# A nanobody against a phage tail assembly chaperone

The target is a phage tail assembly chaperone protein (E, or 41 or 14) from Methanosarcinaceae, or possibly one domain of it. The site is mostly helical and mixes hydrophobic side chains with charged ones, many of them acidic.

Target sequence: MSSDIMKDFDTIAPVKRVARIGGEEVDVSVFSTRATLKLIDMTDSPEKIQNLENGKNIESFVEVVATACRRSNPKITADWLMDNVDMFTLVEFSKFVLEPIILKLEEIKPAEDSEKNCQ

Starting nanobody (VHH): QWQLVESGGGLVQAGGSLRLSCTASGFTVSTRNMGWYRQTAGNEREWVAFIYRSGSIEYADSVKGRFTISRDNAKNTVYLQMNSLKPEDTAVYYCAAYRAYSVLYSHWGQGTPVTVSS

The predicted pose of the binder on its target:
Amino acid sequence: MSSDIMKDFDTIAPVKRVARIGGEEVDVSVFSTRATLKLIDMTDSPEKIQNLENGKNIESFVEVVATACRRSNPKITADWLMDNVDMFTLVEFSKFVLEPIILKLEEIKPAEDSEKNCQ
Amino acid sequence: QWQLVESGGGLVQAGGSLRLSCTASGFTVSTRNMGWYRQTAGNEREWVAFIYRSGSIEYADSVKGRFTISRDNAKNTVYLQMNSLKPEDTAVYYCAAYRAYSVLYSHWGQGTPVTVSS
């Protein structure tokens, strides 16, 4: 049996993803666990989804986007985005930031039911 | 590219039943969170029933025990069976599909009106 097992997870590089917004540069190549968990929490019930569709809790949603920016550019806070970026630009920026994690979450199979996946 | 088409709305007397259909194209209904919403004039949209990718189901308190959401993957269709209808159920009913965990990628049908007369 081999006794030496090492995997260098720092060499697993994500696709480079950089944006400019409001005169700031931000690297969102790495989507933090914190931002992912905030996104899940904000959308894990029909009531929470309804609130977002009705324009409620939008500031908390912008905080998810800002959390994803924090590693690269801590100037980009939720307040900064809301004060310095028009709504339409903010929507497009949010899509850019969130798209990779949304796509990854869509790849995860639903929790197993006994009938659904025996293969 | 995603399309949702609702049908089955109409006029019905209180205590009656209707079955709404939402047929999808461009994606498979079992791979998305799907929901029914309703809206009356001058009010916000109100969620009614959700079926998650996993098959888990949730209902708004106002419709529990009267409405049933279901999914037919062969027809790529989500249904809302509405029983014991009340005048307060009168609304335009919308079907929606969500990419995982995001309203930014939501898709909606055109809506199907339901009128419940007393």

Numbering runs sequentially along each chain. Target residues are always marked as such; all others belong to the binder. Structures and outcomes alike come from computation rather than measurement, so any statement about binding is a prediction.

At the start, CDR3 reaches from target I49 and E53 across to target K95, I102 and E106. CDR2 covers target P46, and the framework meets target Q50 and N54. Each round edits the incumbent, the best design so far, and is compared with it.

## CDR3 and the CDR2 edge near target P46

Round 1 tries Y105D, and the modelled interface improves. The tyrosine lies against target K95 and I102 and hydrogen-bonds to the lysine's backbone. Aspartate instead forms a salt bridge with target K95, while binder R99 gains one with target E99. These pairings plausibly outweigh placing D105 near that same glutamate. The edit is kept.

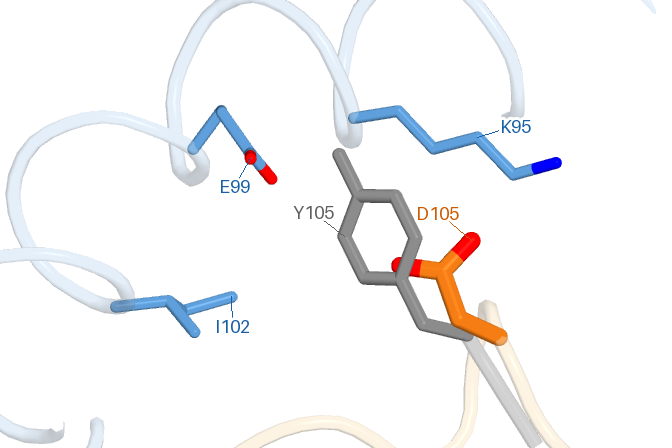
Y105D, with the old side chain in gray, the new one in orange and target K95, E99 and I102 in blue. Each close-up shows one of several predicted models, with close polar atoms joined by dashes; the text counts only contacts that most of the models share.

With Y52R in round 2, the modelled interface deteriorates. Tyrosine only grazes target D44, S45 and P46. Arginine hydrogen-bonds to the backbone of target D44 without pairing with its charge, which may not repay the loss of the bond from binder S106 to target E53.

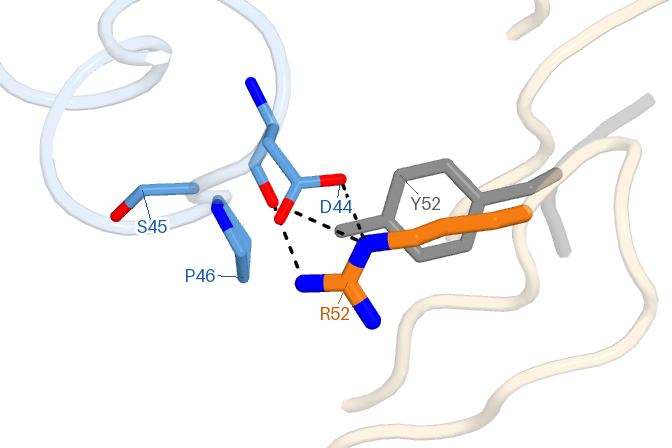
Y52R beside target D44, S45 and P46.

Round 3 makes E58L, and the modelled interface deteriorates sharply. The glutamate rests on target P46, close to the like charge of target E47. Leucine would remove that repulsion, yet the variant cannot be placed reliably, and the contacts do not explain why.

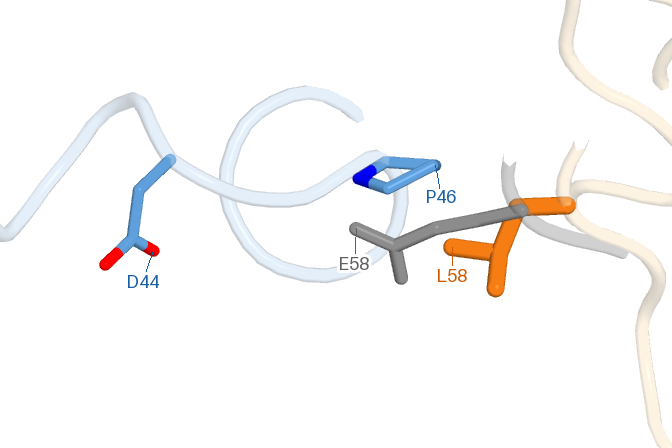
E58L beside target D44 and P46.

Y101M, in round 4, makes the modelled interface deteriorate severely. The tyrosine sits against target L39, I40 and L105, whereas methionine yields no dependable pose. This hydrophobic patch may need a broad, rigid ring more than a flexible chain.

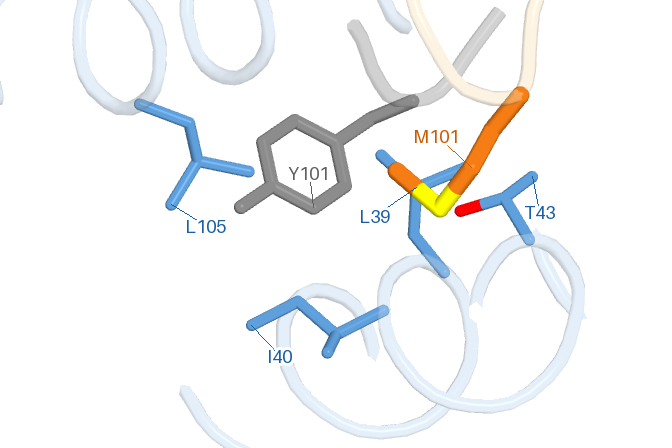
Y101M laid onto the earlier design's pose, with target L39, I40, T43 and L105.

Round 5 combines R32Y+Y52R+I57T+D105P, and the modelled interface deteriorates greatly. R32 and I57 have no lasting target contact, Y52 has only a light one, and D105 pairs with target K95. Proline removes that charge and constrains the loop, but with no settled pose, no single edit can be blamed.

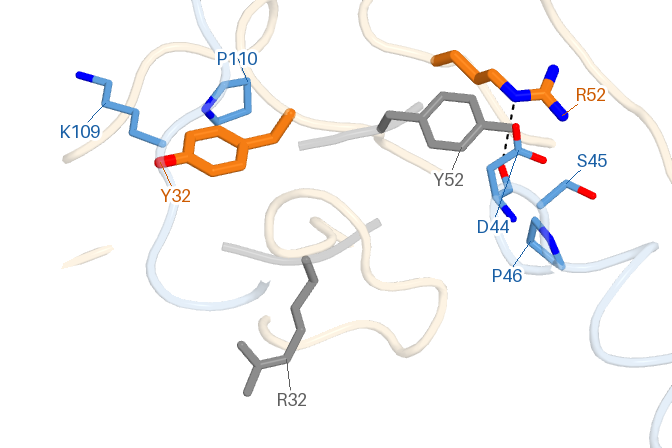
Y52R and R32Y, with target D44, S45, P46, K109 and P110.

## The loops around target E106 and E53

In round 6, A100P improves the modelled interface. Alanine just brushes target I102 and E106, while proline packs against target E106. Binder Y52 also settles onto target P46, and binder S54 onto target P110. Proline restricts the backbone and may hold CDR3 in a suitable shape. The incumbent now carries A100P+Y105D.

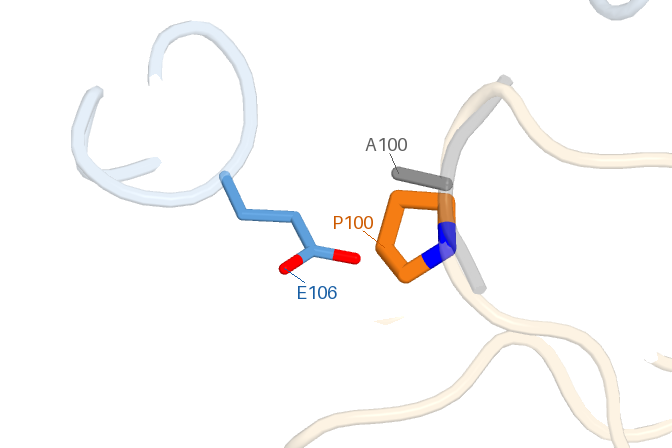
A100P next to target E106.

Round 7 tests R32Y alone, and the modelled interface deteriorates markedly. Neither side chain at this CDR1 position keeps in contact with the target, and some packing is even gained elsewhere, so the contacts leave the result unexplained.

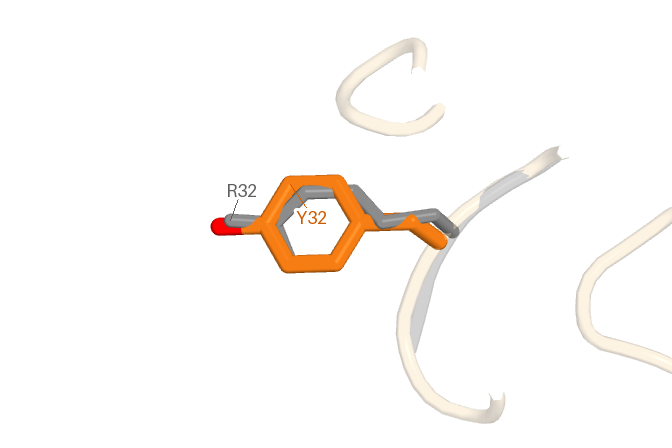
R32Y, with no target residue near enough to draw.

After S106Y in round 8, the modelled interface deteriorates. Serine's hydrogen bond to target E53 gives way to tyrosine packing. Binder W108 picks up a bond to that glutamate, but binder R53 and P100 stop packing against target E106. The bulkier residue may disturb how the loops sit.

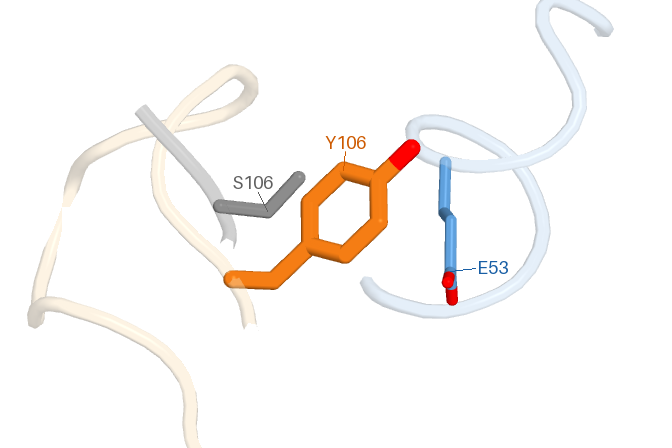
S106Y next to target E53.

Round 9 introduces P100R, and the modelled interface deteriorates steeply. Proline rests against target E106; with arginine, no credible complex emerges despite the nearby negative charge. Compactness or loop shape seems to matter more here than charge.

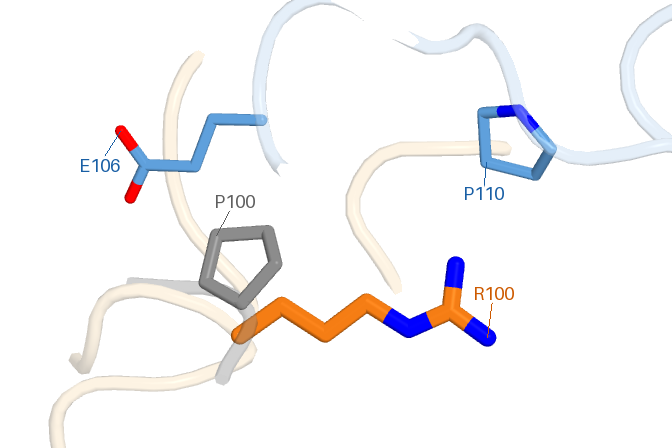
P100R with target E106 and P110.

Round 10 combines R32Y+Y52R+Y98R+S106V, and the modelled interface improves. Position 52 trades packing on target P46 for packing, a backbone hydrogen bond and a salt bridge with target D44. Position 98 stays against target I49 and exchanges its packing and hydrogen bond with target E53 for a salt bridge. V106 gives up serine's bond to that glutamate, and Y32 remains without a steady partner.

Matching arginines to acidic residues is a plausible source of the gain, though this round isolates no edit. R32Y and Y52R each did harm alone, which suggests that context matters. All four edits join the incumbent.

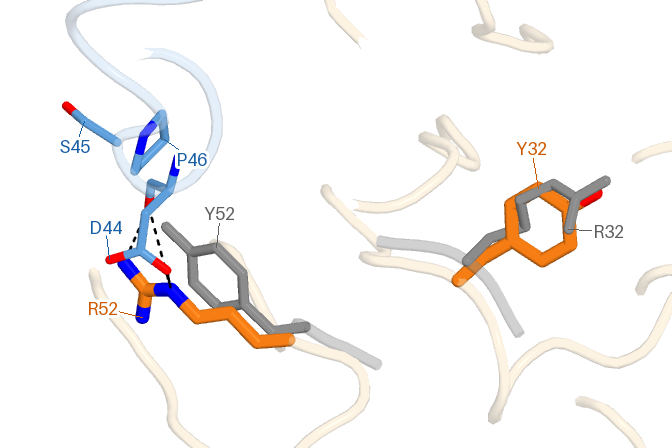
Y52R and R32Y, with target D44, S45 and P46.

## The middle of CDR3 against target I102

With R99K in round 11, the modelled interface deteriorates sharply. Arginine forms salt bridges with target E99 and E106 and packs against target I102 and E106. Lysine keeps only the contacts with target E106. The charge is unchanged, so the reach and breadth of the guanidinium group are probably what count.

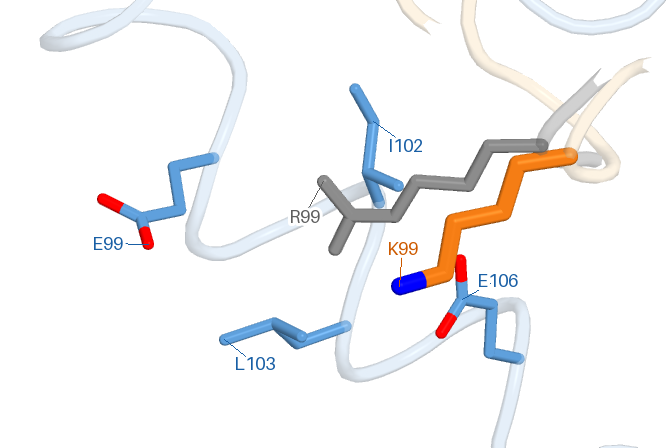
R99K among target E99, I102, L103 and E106.

Round 12 makes R99H+Y101A+V103I+L104I, and the modelled interface deteriorates heavily. The binder shifts on the target. H99 touches target K95 and has none of arginine's salt bridges. Position 101 leaves target I40, I102, L105 and E106 for target K95, L98 and E99. I103 retains valine's contacts with target M42, L52 and F61, while position 104 moves from target F61 and K95 to target M87 and V91. The losses at 99 and 101 are likely contributors, but the effects cannot be separated.

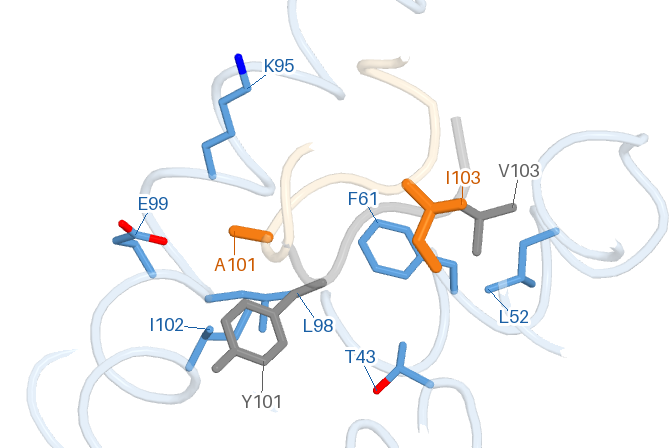
Y101A and V103I, with the old binder laid onto the new pose, near target L52, F61, K95, L98 and E99.

Under Y101P in round 13, the modelled interface deteriorates severely. Tyrosine spans target I40, I102, L105 and E106, and the proline variant finds no reliable placement. Proline presumably covers too little of this surface and may also distort the loop.

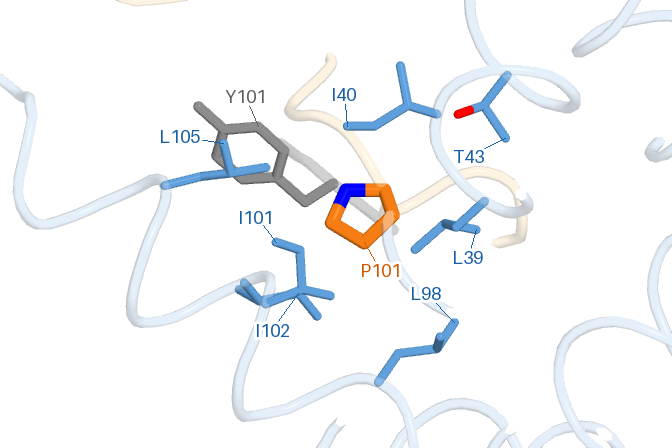
Y101P facing target L39, I40, T43, I102 and L105.

Round 14 tries Y101L, and the modelled interface deteriorates greatly. Leucine is hydrophobic, but it gives no trustworthy pose in place of the ring. Together with methionine and proline, it suggests that the patch around target I40 and L105 needs more than hydrophobicity, probably tyrosine's size and flat shape.

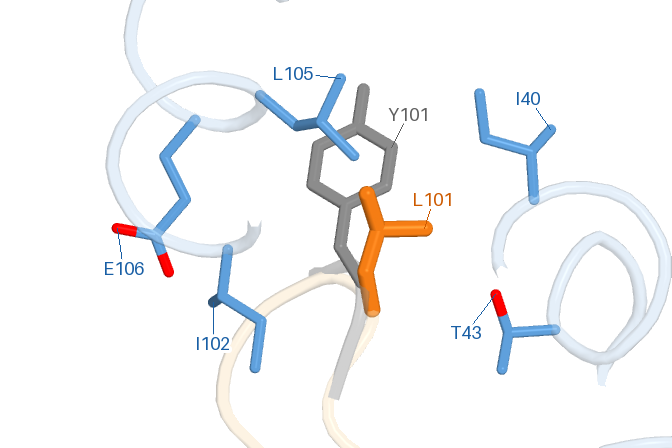
Y101L facing target I40, T43, I102, L105 and E106.

## From target E53 to target D44

Round 15 applies the reversion R98Y, and the modelled interface deteriorates. Tyrosine packs against target I49 and E53 and hydrogen-bonds to the latter, but arginine's salt bridge is gone. Added packing from binder F50 and W108 does not make up the difference. This isolates a benefit of R98, most likely its charge pairing.

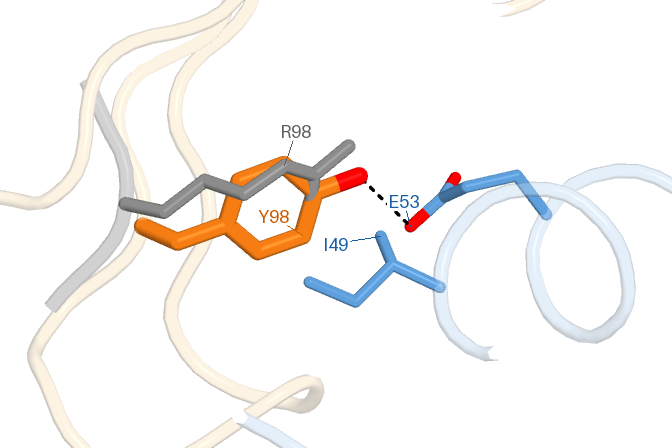
R98Y beside target I49 and E53.

With Y32N+R98Y+D105F+V106S in round 16, the modelled interface deteriorates steeply. In the incumbent, R98 pairs with target E53, V106 skims it, and Y32 has no steady contact. D105 sits near target E99, by now without its bridge to target K95. The variant has no dependable pose. Losing R98 probably contributes, but that edit alone costs less, so the others seem to matter too.

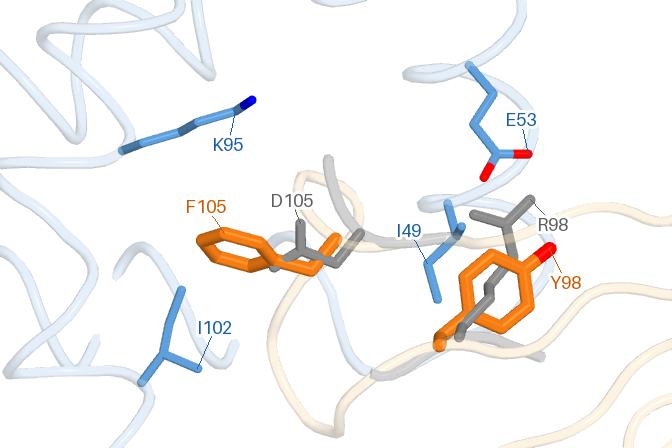
R98Y and D105F, with target I49, E53, K95 and I102.

R98G, in round 17, makes the modelled interface deteriorate sharply. Glycine loses both the packing against target I49 and the salt bridge with target E53. Tyrosine, which keeps the packing and a hydrogen bond, fares less badly, suggesting that this position supplies useful bulk as well as charge.

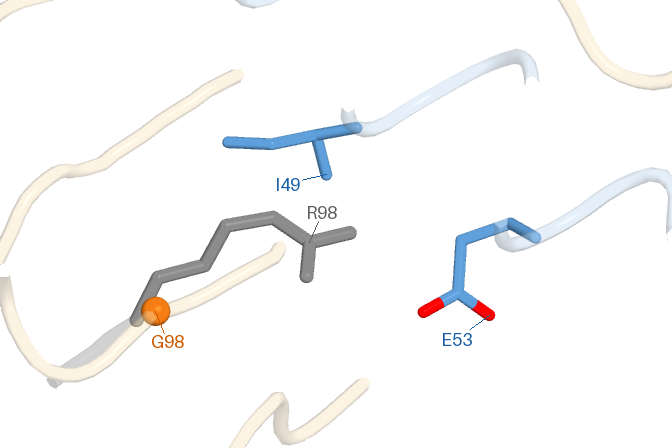
R98G beside target I49 and E53.

Round 18 combines G55D+P100K+V103F+L104V, and the modelled interface deteriorates heavily. Beforehand, G55 has no regular partner and P100 makes only glancing contact. V103 nestles against target M42, L52 and F61, and L104 against target F61 and K95. Afterwards, no convincing pose remains. Phenylalanine may crowd its site, valine may fall short and lysine may loosen the loop, but none is tested alone.

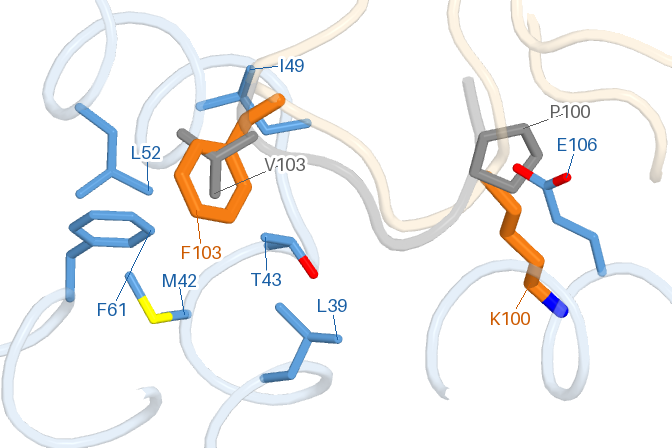
V103F and P100K, with target M42, L52, F61 and E106.

In round 19, R52G causes the modelled interface to deteriorate markedly. All of arginine's contacts with target D44 vanish, and binder Y101 loses its packing against target I102 and E106. R52 appears to anchor this edge in the incumbent, although it did not help in round 2, where it formed no salt bridge.

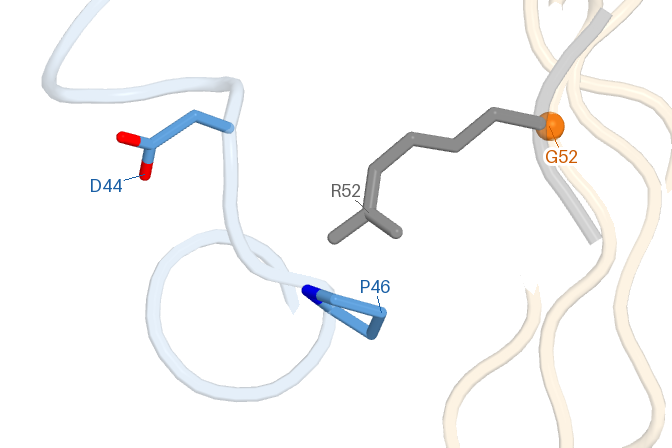
R52G beside target D44 and P46.

## The whole interface

The best design is the incumbent from round 10, which carries R32Y+Y52R+Y98R+A100P+Y105D+S106V. Its modelled interface improves greatly on that of the starting nanobody and is predicted with confidence.

Final sequence: QWQLVESGGGLVQAGGSLRLSCTASGFTVSTYNMGWYRQTAGNEREWVAFIRRSGSIEYADSVKGRFTISRDNAKNTVYLQMNSLKPEDTAVYYCAARRPYSVLDVHWGQGTPVTVSS

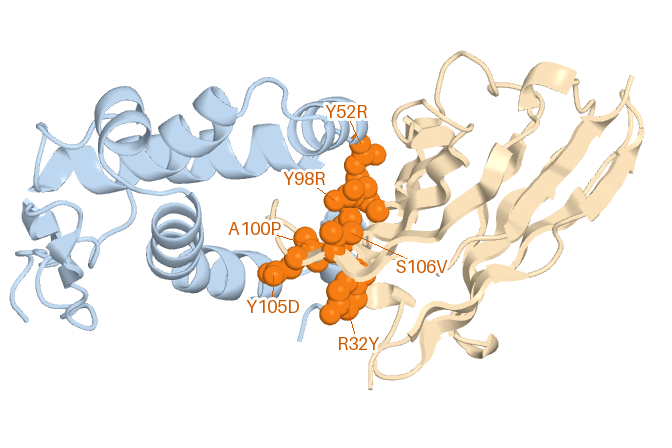
The final complex, with the target in pale blue, the binder in pale orange and the side chains that differ from the start as orange spheres.

The predictions favor arginines that reach the target's acidic side chains: R52 for target D44, R98 for target E53, and R99 for target E99 and E106. Alongside them, they favor tyrosine at 101 over target I40, I102 and L105, with a compact proline at 100. Aspartate is preferred to tyrosine at 105, although its salt bridge does not persist.

The best model also keeps the aliphatic V103 and L104 around target F61, binder R53 bonded to the backbone around target E106, and binder W47, F50 and E58 on target P46. Y32 and V106 have no demonstrated benefit of their own.

The predictions disfavor glycine at 52 or 98, lysine at 99, arginine at 100, non-aromatic replacements at 101, leucine at 58 and tyrosine at 106. Positive charge appears to help against this acidic site only where the side chain is placed to form a salt bridge.